# Side-chain swaps in a minibinder for Fhc subunit C

The target is subunit C of the bacterial formyltransferase/hydrolase complex Fhc.

Target sequence: MSALTLKLKHSLSQRLDMSPFTPAHLAGKKVGEIASIPLWLGNRRVDAAELFAIDGKVTDQIVIQSESDRLDGIGAGMTSGKIMIEGKAGAYLGCGMRDGTIQVSGNVGVAAGCAMQGGHLEIAGNAGDFLGGAITGERQGMRGGIIILKGDAGDRAGDLMRRGTILIGGNCGDYCVSRMVAGTMVVLGQCGEQAGMAMRRGTLILTRPPVSMPATFNDNGRHHLNFLTLLIQSFKDQPPFSNLAERGNQVHRWLGDLSCGGQGEILICY

Starting binder sequence: SMPKKVVARLKGKEPTYDNLEDAFQKTFGEIGKKEGKSEKAVRADVQEILQWVKDNNANAKELIDRLTKGVNS

The predicted pose of the binder on its target:
Amino acid sequence: MSALTLKLKHSLSQRLDMSPFTPAHLAGKKVGEIASIPLWLGNRRVDAAELFAIDGKVTDQIVIQSESDRLDGIGAGMTSGKIMIEGKAGAYLGCGMRDGTIQVSGNVGVAAGCAMQGGHLEIAGNAGDFLGGAITGERQGMRGGIIILKGDAGDRAGDLMRRGTILIGGNCGDYCVSRMVAGTMVVLGQCGEQAGMAMRRGTLILTRPPVSMPATFNDNGRHHLNFLTLLIQSFKDQPPFSNLAERGNQVHRWLGDLSCGGQGEILICY
Amino acid sequence: SMPKKVVARLKGKEPTYDNLEDAFQKTFGEIGKKEGKSEKAVRADVQEILQWVKDNNANAKELIDRLTKGVNS
């Protein structure tokens, strides 16, 4: 039995809402029923088979083969199973995800993992702004789960993050973990300006100083942190993050945002 | 190694915060004794880790599963 595979037939000139294609929604459906699932392409409803060549039967393992950056909402609200994207995805990848696994080999758009509550989101390429952030109009970003980004993130990664873990292998933009309430983010590359703005609690772990350390963060000296040992061990299988073990658990700790009580941490690994 | 000791102490137990706290307390108690730490200092270390666990995972099982996988890899 092979994974349910959707291969995009033609490039898209409009954005496609892929949110109907989750393992739970497809459970118990035959290929003919799946082929007839209506999708919004821009303002038009089209059957899935008009857009995708569809093969395979295993609905709790979905493979999407696409080089389009216009497939939005893949895995939105997902509760189980696995989605593998061979290629690119658009905006809102895994938005509101509660459990399961999404893997993407290429780049994704804005707001990947927004409002994520659980599960695993793994992106081999780059992501846009608001990785792990809030749904528009909401006041809570990511509140559970794990996002592993091998490439670069945009601005405001982890904005309003309340719980969970985000690992960034490349660089991130400005306002990293802005308004963070709790959770942990690791950035192996360069972190931009205004990291930790309005951060209340939580932890940002860096392997080099940010472009500038905000004035509202106080130098708290060097520390050996046992939770860092646990964090590193829990991602030992995940290159490039497995290499953090070679650094040990000693950090230069900065505490802030002092305008918000100073309970957040920016930790710079030695 | 501390992670290996924690995982060993959780073997066969329900993946709860109480069991995780107990495993940390025993593990850091052993380490703290070797390093001359007071019981109060060890309890503070454990509470800091438990707060981190709660802030980063939906439940104790999420961390326990990841730690077990990492230890065995």
């Amino acid at each position: 039995m092979s994974a349910l595979t959707l291969k995009l037939k033609h490039s898209l000139s409009q954005r496609l809402d892929m949110s109907p294609f989750t393992p739970a929604h497809l459970a118990g459906k035959k290929v003919g029923e799946i082929a007839s699932i209506p999708l919004w392409l821009g303002n038009r409803r089209v059957d899935a088979a008009e857009l995708f060549a569809i093969d395979g039967k295993v609905t709790d393992q979905i493979v999407i083969q696409s080089e389009s950056d216009r497939l939005d909402g893949i895995g939105a609200g997902m509760t189980s199973g696995k989605i593998m994207i061979e290629g690119k995805a658009g905006a809102y990848l895994g938005c509101g995800m509660r459990d399961g696994t999404i893997q993407v080999s290429g780049n994704v758009g804005v707001a990947a993992g927004c409002a994520m509550q659980g599960g695993h989101l793994e992106i081999a390429g780059n992501a846009g702004d608001f990785l792990g952030g809030a749904i528009t109009g909401e006041r809570q970003g990511m509140r559970g789960g794990i996002i592993i980004l091998k490439g670069d993130a945009g601005d405001r990664a982890g904005d309003l993050m309340r719980r969970g873990t985000i690992l960034i292998g490349g660089n991130c933009g400005d306002y990293c973990v802005s308004r963070m309430v709790a959770g942990t983010m690791v950035v192996l590359g360069q972190c931009g300006e205004q990291a930790g703005m309005a951060m209340r609690r939580g932890t940002l772990i860096l392997t080099r100083p940010p472009v500038s350390m905000p004035a509202t963060f106080n130098d708290n000296g060097r520390h050996h942190l046992n939770f860092l040992t646990l964090l590193i061990q829990s991602f030992k299988d995940q290159p490039p993050f497995s290499n953090l073990a070679e650094r040990g658990n000693q950090v230069h700790r900065w505490l802030g945002d002092l305008s918000c009580g100073g309970q957040g941490e920016i930790l710079i690994c030695y | 190694s501390m992670p290996k000791k924690v995982v060993a102490r959780l073997k066969g137990k329900e993946p709860t915060y109480d069991n995780l706290e107990d495993a940390f307390q025993k593990t850091f108690g052993e380490i703290g004794k070797k390093e001359g730490k007071s019981e109060k200092a060890v309890r503070a270390d454990v509470q800091e880790i438990l707060q981190w666990v709660k802030d980063n995972n939906a439940n104790a099982k999420e961390l326990i599963d990841r730690l077990t996988k990492g230890v065995n890899s």

All structures and effects on binding are computational predictions, not measurements.

## 1. G70D

After G70D, the binder is predicted to show about the same affinity as the starting design, which remains the baseline. In binder helix 4, G70 forms a backbone hydrogen bond to target Q233. Aspartate keeps it and adds hydrogen bonds to target S234 and K236. Losses elsewhere, including the contact of binder F24 with target L230, may offset these gains.

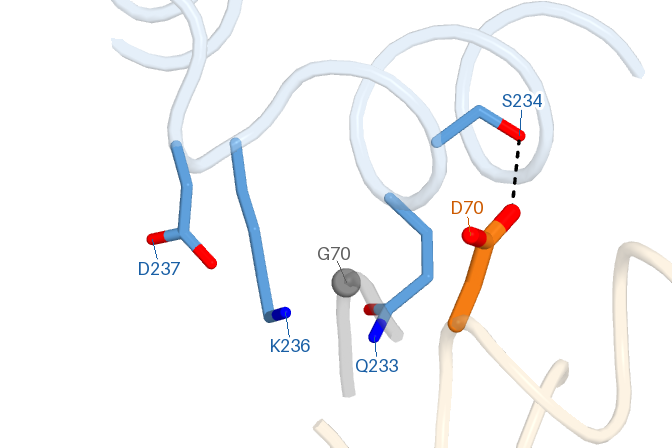
G70D beside target Q233, S234, K236 and D237, with the old side chain gray, the new one orange and target residues blue. Throughout, dashed lines are the polar contacts of just the one model drawn; the text goes by what most predictions agree on, which may be fewer bonds.

## 2. L67Y

L67Y is expected to render the binder far less potent at binding than the baseline, and is dropped. L67, in helix 4, rests against L230, Q233 and S234 of a target helix. With tyrosine, the binder cannot be placed reliably, perhaps because the ring is too large for this site.

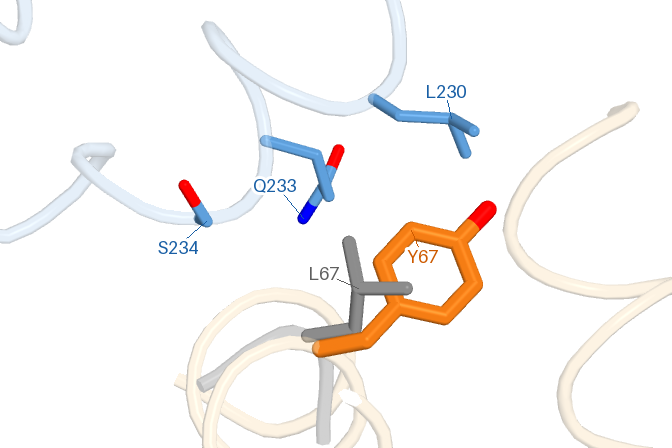
L67Y with target L230, Q233 and S234.

## 3. L67H

Predicted binding after L67H is weaker, so leucine stays. Again no dependable bound arrangement emerges. Histidine is smaller than tyrosine, but its polar ring probably substitutes poorly for an aliphatic side chain against target L230.

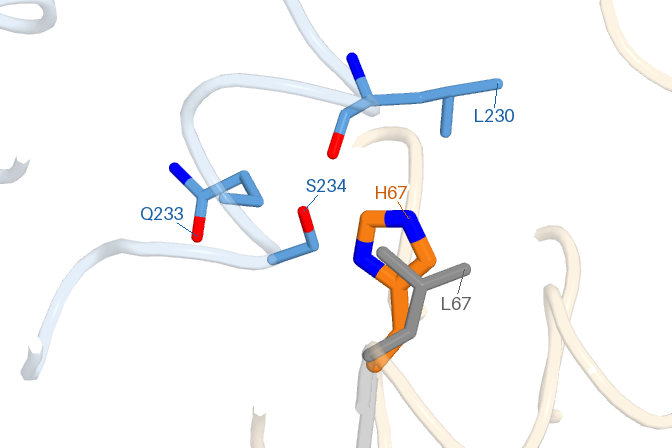
L67H with target L230, Q233 and S234.

## 4. F24D/K69T

Consider F24D/K69T: computed affinity falls far below the baseline, and neither swap is kept. Beforehand, F24 in binder helix 2 touches target L230, and K69 in helix 4 lies against target D237. The variant's contacts are uncertain. A carboxylate beside a leucine is plausibly costly, as is removing a positive charge near an aspartate, but the effects cannot be separated.

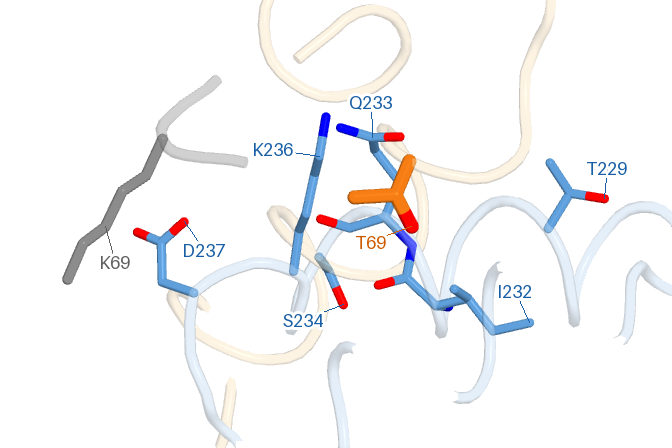
K69T, overlaid on the baseline pose, near target Q233, S234, K236 and D237.

## 5. R66M

After R66M, modelled affinity is roughly level with the baseline, which is retained. Methionine meets target I146, S234 and F235 from helix 4 just as arginine does, suggesting that this packing needs a long side chain more than a charge. The binder also shifts: its E48 gains a hydrogen bond to target N226, while its W52 loses one to target T184.

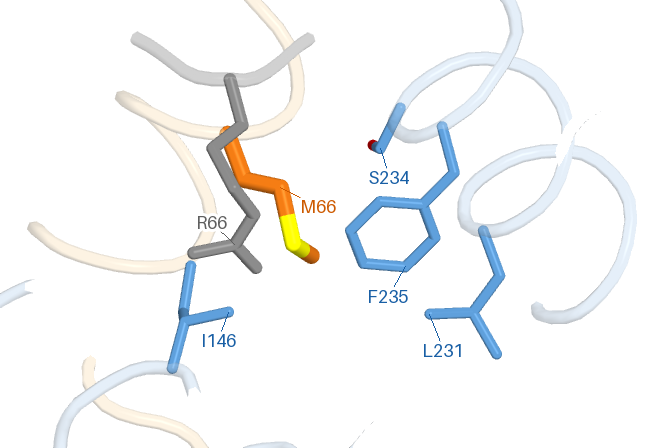
R66M with target I146, L231, S234 and F235.

## 6. G70I

G70I is predicted to make the binder less potent, and is set aside. Glycine's backbone bonds to target Q233, whereas the isoleucine variant has no well-defined placement. A β-branched side chain may crowd this close approach to the target helix.

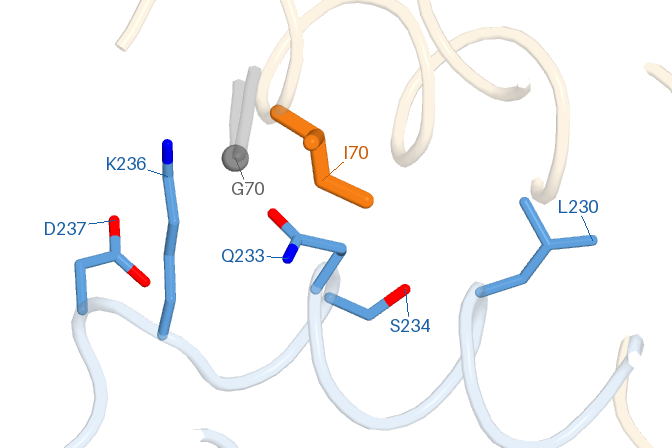
G70I with target L230, Q233, S234, K236 and D237.

## 7. G70E

Binding after G70E is computed to be weaker, so glycine remains. The complex is too uncertain to show whether the bond to target Q233 survives. Since aspartate is tolerated here, glutamate's extra length is a likelier cause than its charge.

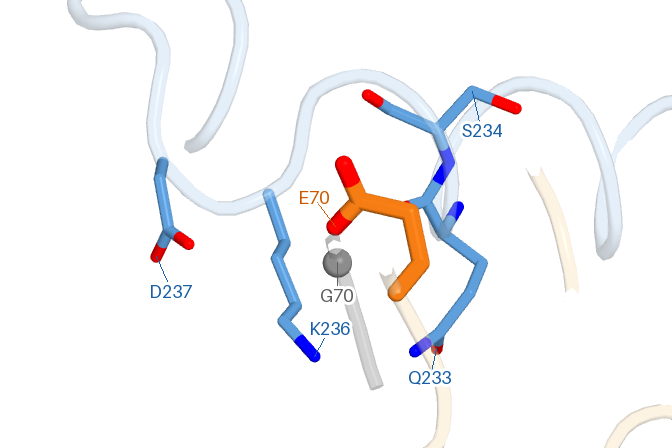
G70E with target Q233, S234, K236 and D237.

## 8. N57K

Consider N57K: predicted affinity is raised, and this variant becomes the baseline. N57, in a binder loop, only grazes target R163, whereas lysine lies against both G144 and R163 of the target. Its longer reach probably matters more than its charge, which arginine shares. Binder P3 also gains contact with target L230, although binder W52 and N56 lose hydrogen bonds to target T184.

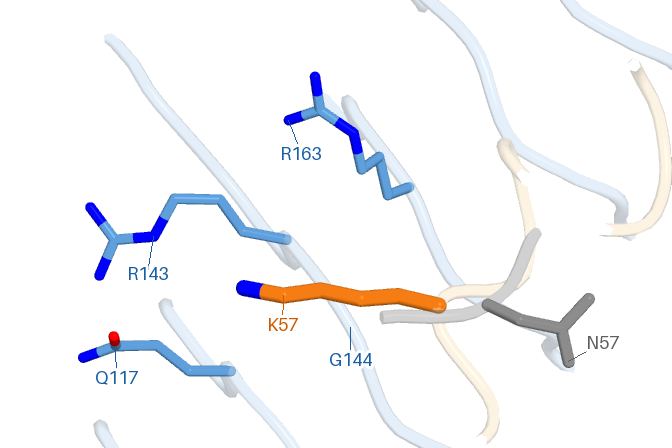
N57K with target Q117, R143, G144 and R163.

## 9. E48P/L67I

After E48P/L67I, the binder is expected to show a large loss in affinity, and the pair is discarded. In the baseline, binder E48 meets target L225 and F227, and binder L67 meets target L230, Q233 and S234. The variant yields no trustworthy pose. Proline may disrupt helix 3, and isoleucine's branching may fit poorly in helix 4, but neither is tested alone.

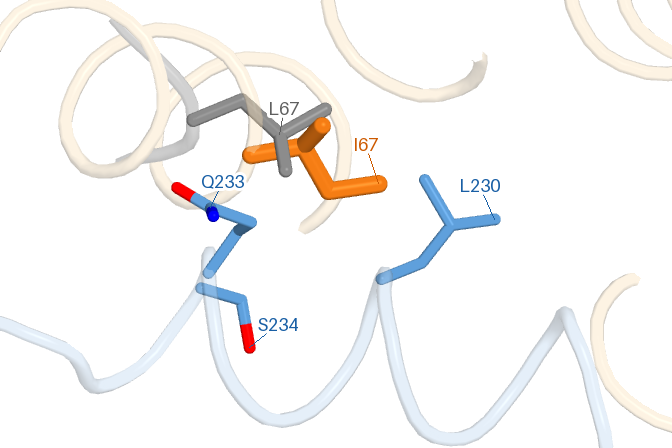
L67I with target L230, Q233 and S234.

## 10. I49S/N56T

I49S/N56T is predicted to render the binder more potent, and both helix 3 swaps enter the baseline. I49 contacts target N226, F227 and L230, of which serine keeps only F227. N56 hydrogen-bonds to target T165, while threonine merely brushes that area.

These reduced contacts do not explain the gain. It may arise elsewhere, as binder M2 and D45 now reach target N226 and binder E48 forms a salt bridge with target R253.

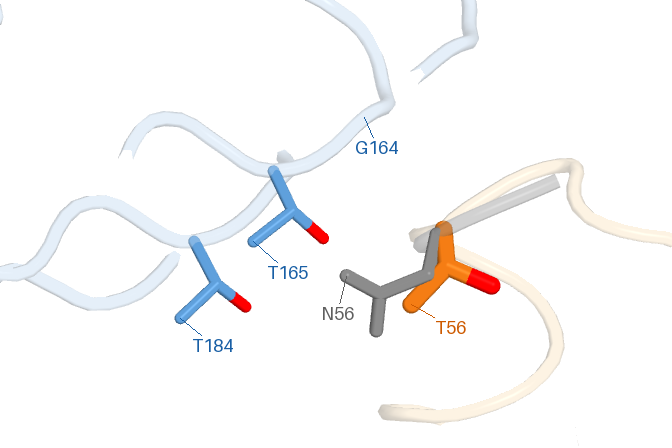
N56T with target G164, T165 and T184.

## 11. M2L

Modelled binding after M2L is about the same, and the baseline stands. From helix 1, methionine spans target N226, T229 and L230. Leucine keeps N226 and L230, which suggests that either hydrophobic side chain covers the important part of this patch.

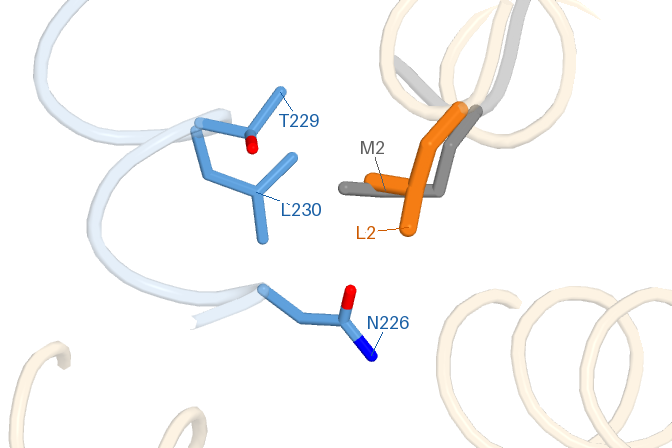
M2L with target N226, T229 and L230.

## 12. F24L/V71Q

Consider F24L/V71Q: computed affinity is sharply lowered, and neither swap is carried forward. The F24 ring sits against target L230, which the shorter leucine scarcely reaches. Binder position 71, in helix 4, has only marginal contact with target Q233 before and after. Binder P3, K57 and R66 also lose contacts with target L230, R163 and F235, respectively. Poorer coverage of L230 is a plausible cause, though V71Q may contribute.

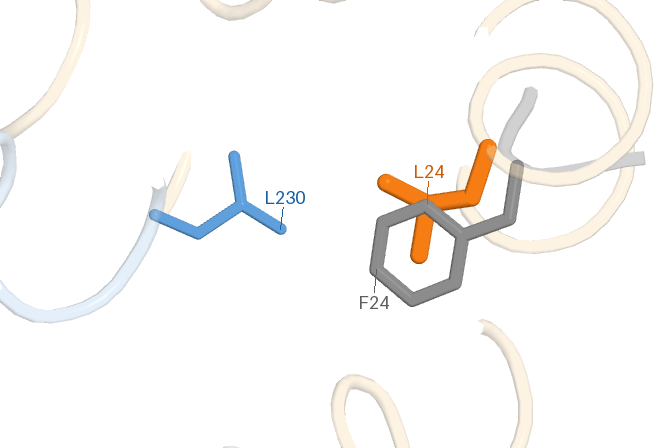
F24L with target L230.

## 13. F24R

After F24R, the binder is predicted to lose much of its affinity, so phenylalanine is retained. The swap replaces a nonpolar ring against target L230 with a charged group, and no reliable complex results. Arginine probably suits this hydrophobic spot poorly and may also disturb the binder's own packing.

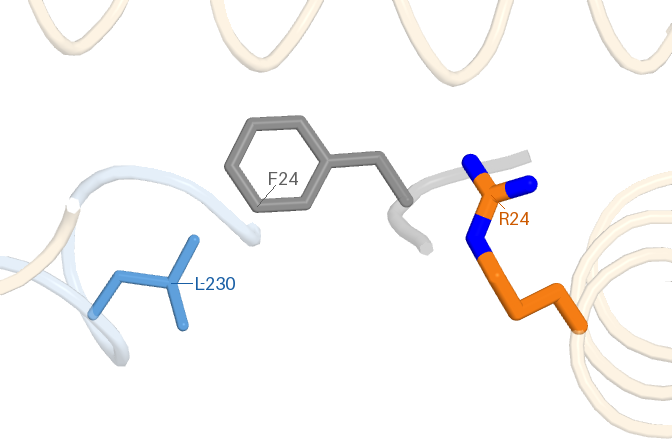
F24R, overlaid on the baseline pose, with target L230.

## 14. K57F

K57F is expected to render the binder far more potent, and it joins the baseline. Lysine lies against target G144 and R163, whereas phenylalanine only skims R163, so direct packing does not account for the gain.

The neighboring end of helix 3 may instead be better seated. Binder W52 regains its hydrogen bond to target T184, binder D55 moves its backbone hydrogen bond from target G164 to G183, and the backbone of binder T56 now pairs with G164.

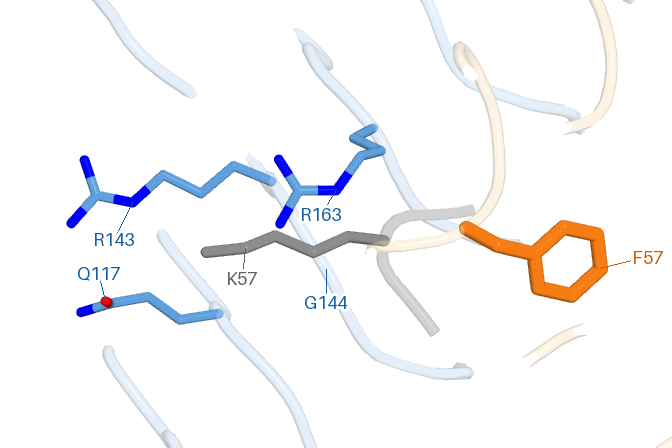
K57F with target Q117, R143, G144 and R163.

## 15. Q51D/L63F

Predicted binding after Q51D/L63F is stronger, and both swaps are kept. In helix 3, Q51 lightly touches target R201, while aspartate has no persistent partner. In helix 4, L63 makes no lasting target contact, but phenylalanine reaches target L230.

Binder R66 also gains a salt bridge with target D237, and binder E48 is no longer close to the like-charged target E265, although binder D45 loses hold of target N226. Added burial of L230 is a reasonable explanation, but neither swap is isolated.

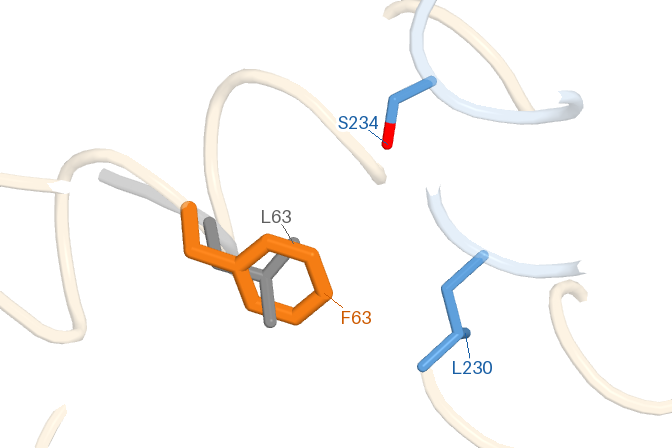
L63F with target L230 and S234.

## Final design and target preferences

The best design is variant 15, which carries I49S/Q51D/N56T/N57F/L63F relative to the start. It is predicted to bind far more strongly than the starting design, through a confidently modelled interface.

Final binder sequence: SMPKKVVARLKGKEPTYDNLEDAFQKTFGEIGKKEGKSEKAVRADVQESLDWVKDTFANAKEFIDRLTKGVNS

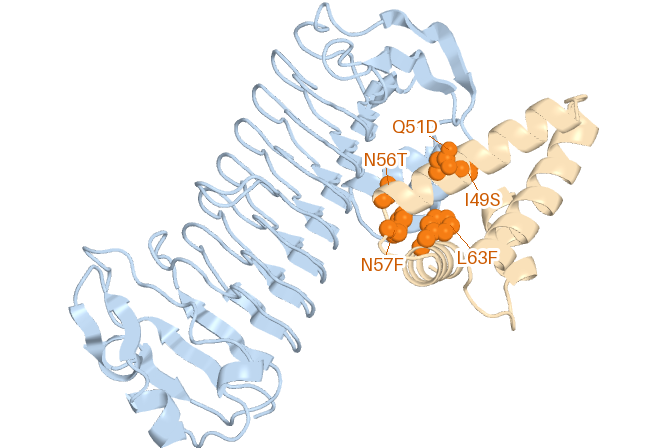
The final complex, with the target pale blue, the binder pale orange and side chains that differ from the start as orange spheres.

The predictions favor a hydrophobic cluster around target L230, built from binder M2, P3, F24, F63 and L67. Phenylalanine at 24 and leucine at 67 fare best among the residues tried, while position 2 accepts methionine or leucine. Alongside, the ring of binder W52 covers target F227 and L231.

The favored design surrounds this cluster with polar contacts. Binder W52 and T56 hydrogen-bond to target T184, and the backbone of binder residues 54–57 bonds to target R163, G164 and G183, with phenylalanine preferred at 57. Binder E48, D55 and R66 form salt bridges with target R253, R201 and D237, respectively, although methionine serves about as well at 66 in the starting design.

The predictions disfavor charge at binder position 24, polar rings at 67, and isoleucine or glutamate at 70, where glycine or aspartate fits. Proline at 48 and a smaller side chain at 24 are also suspect, on the evidence of paired swaps alone.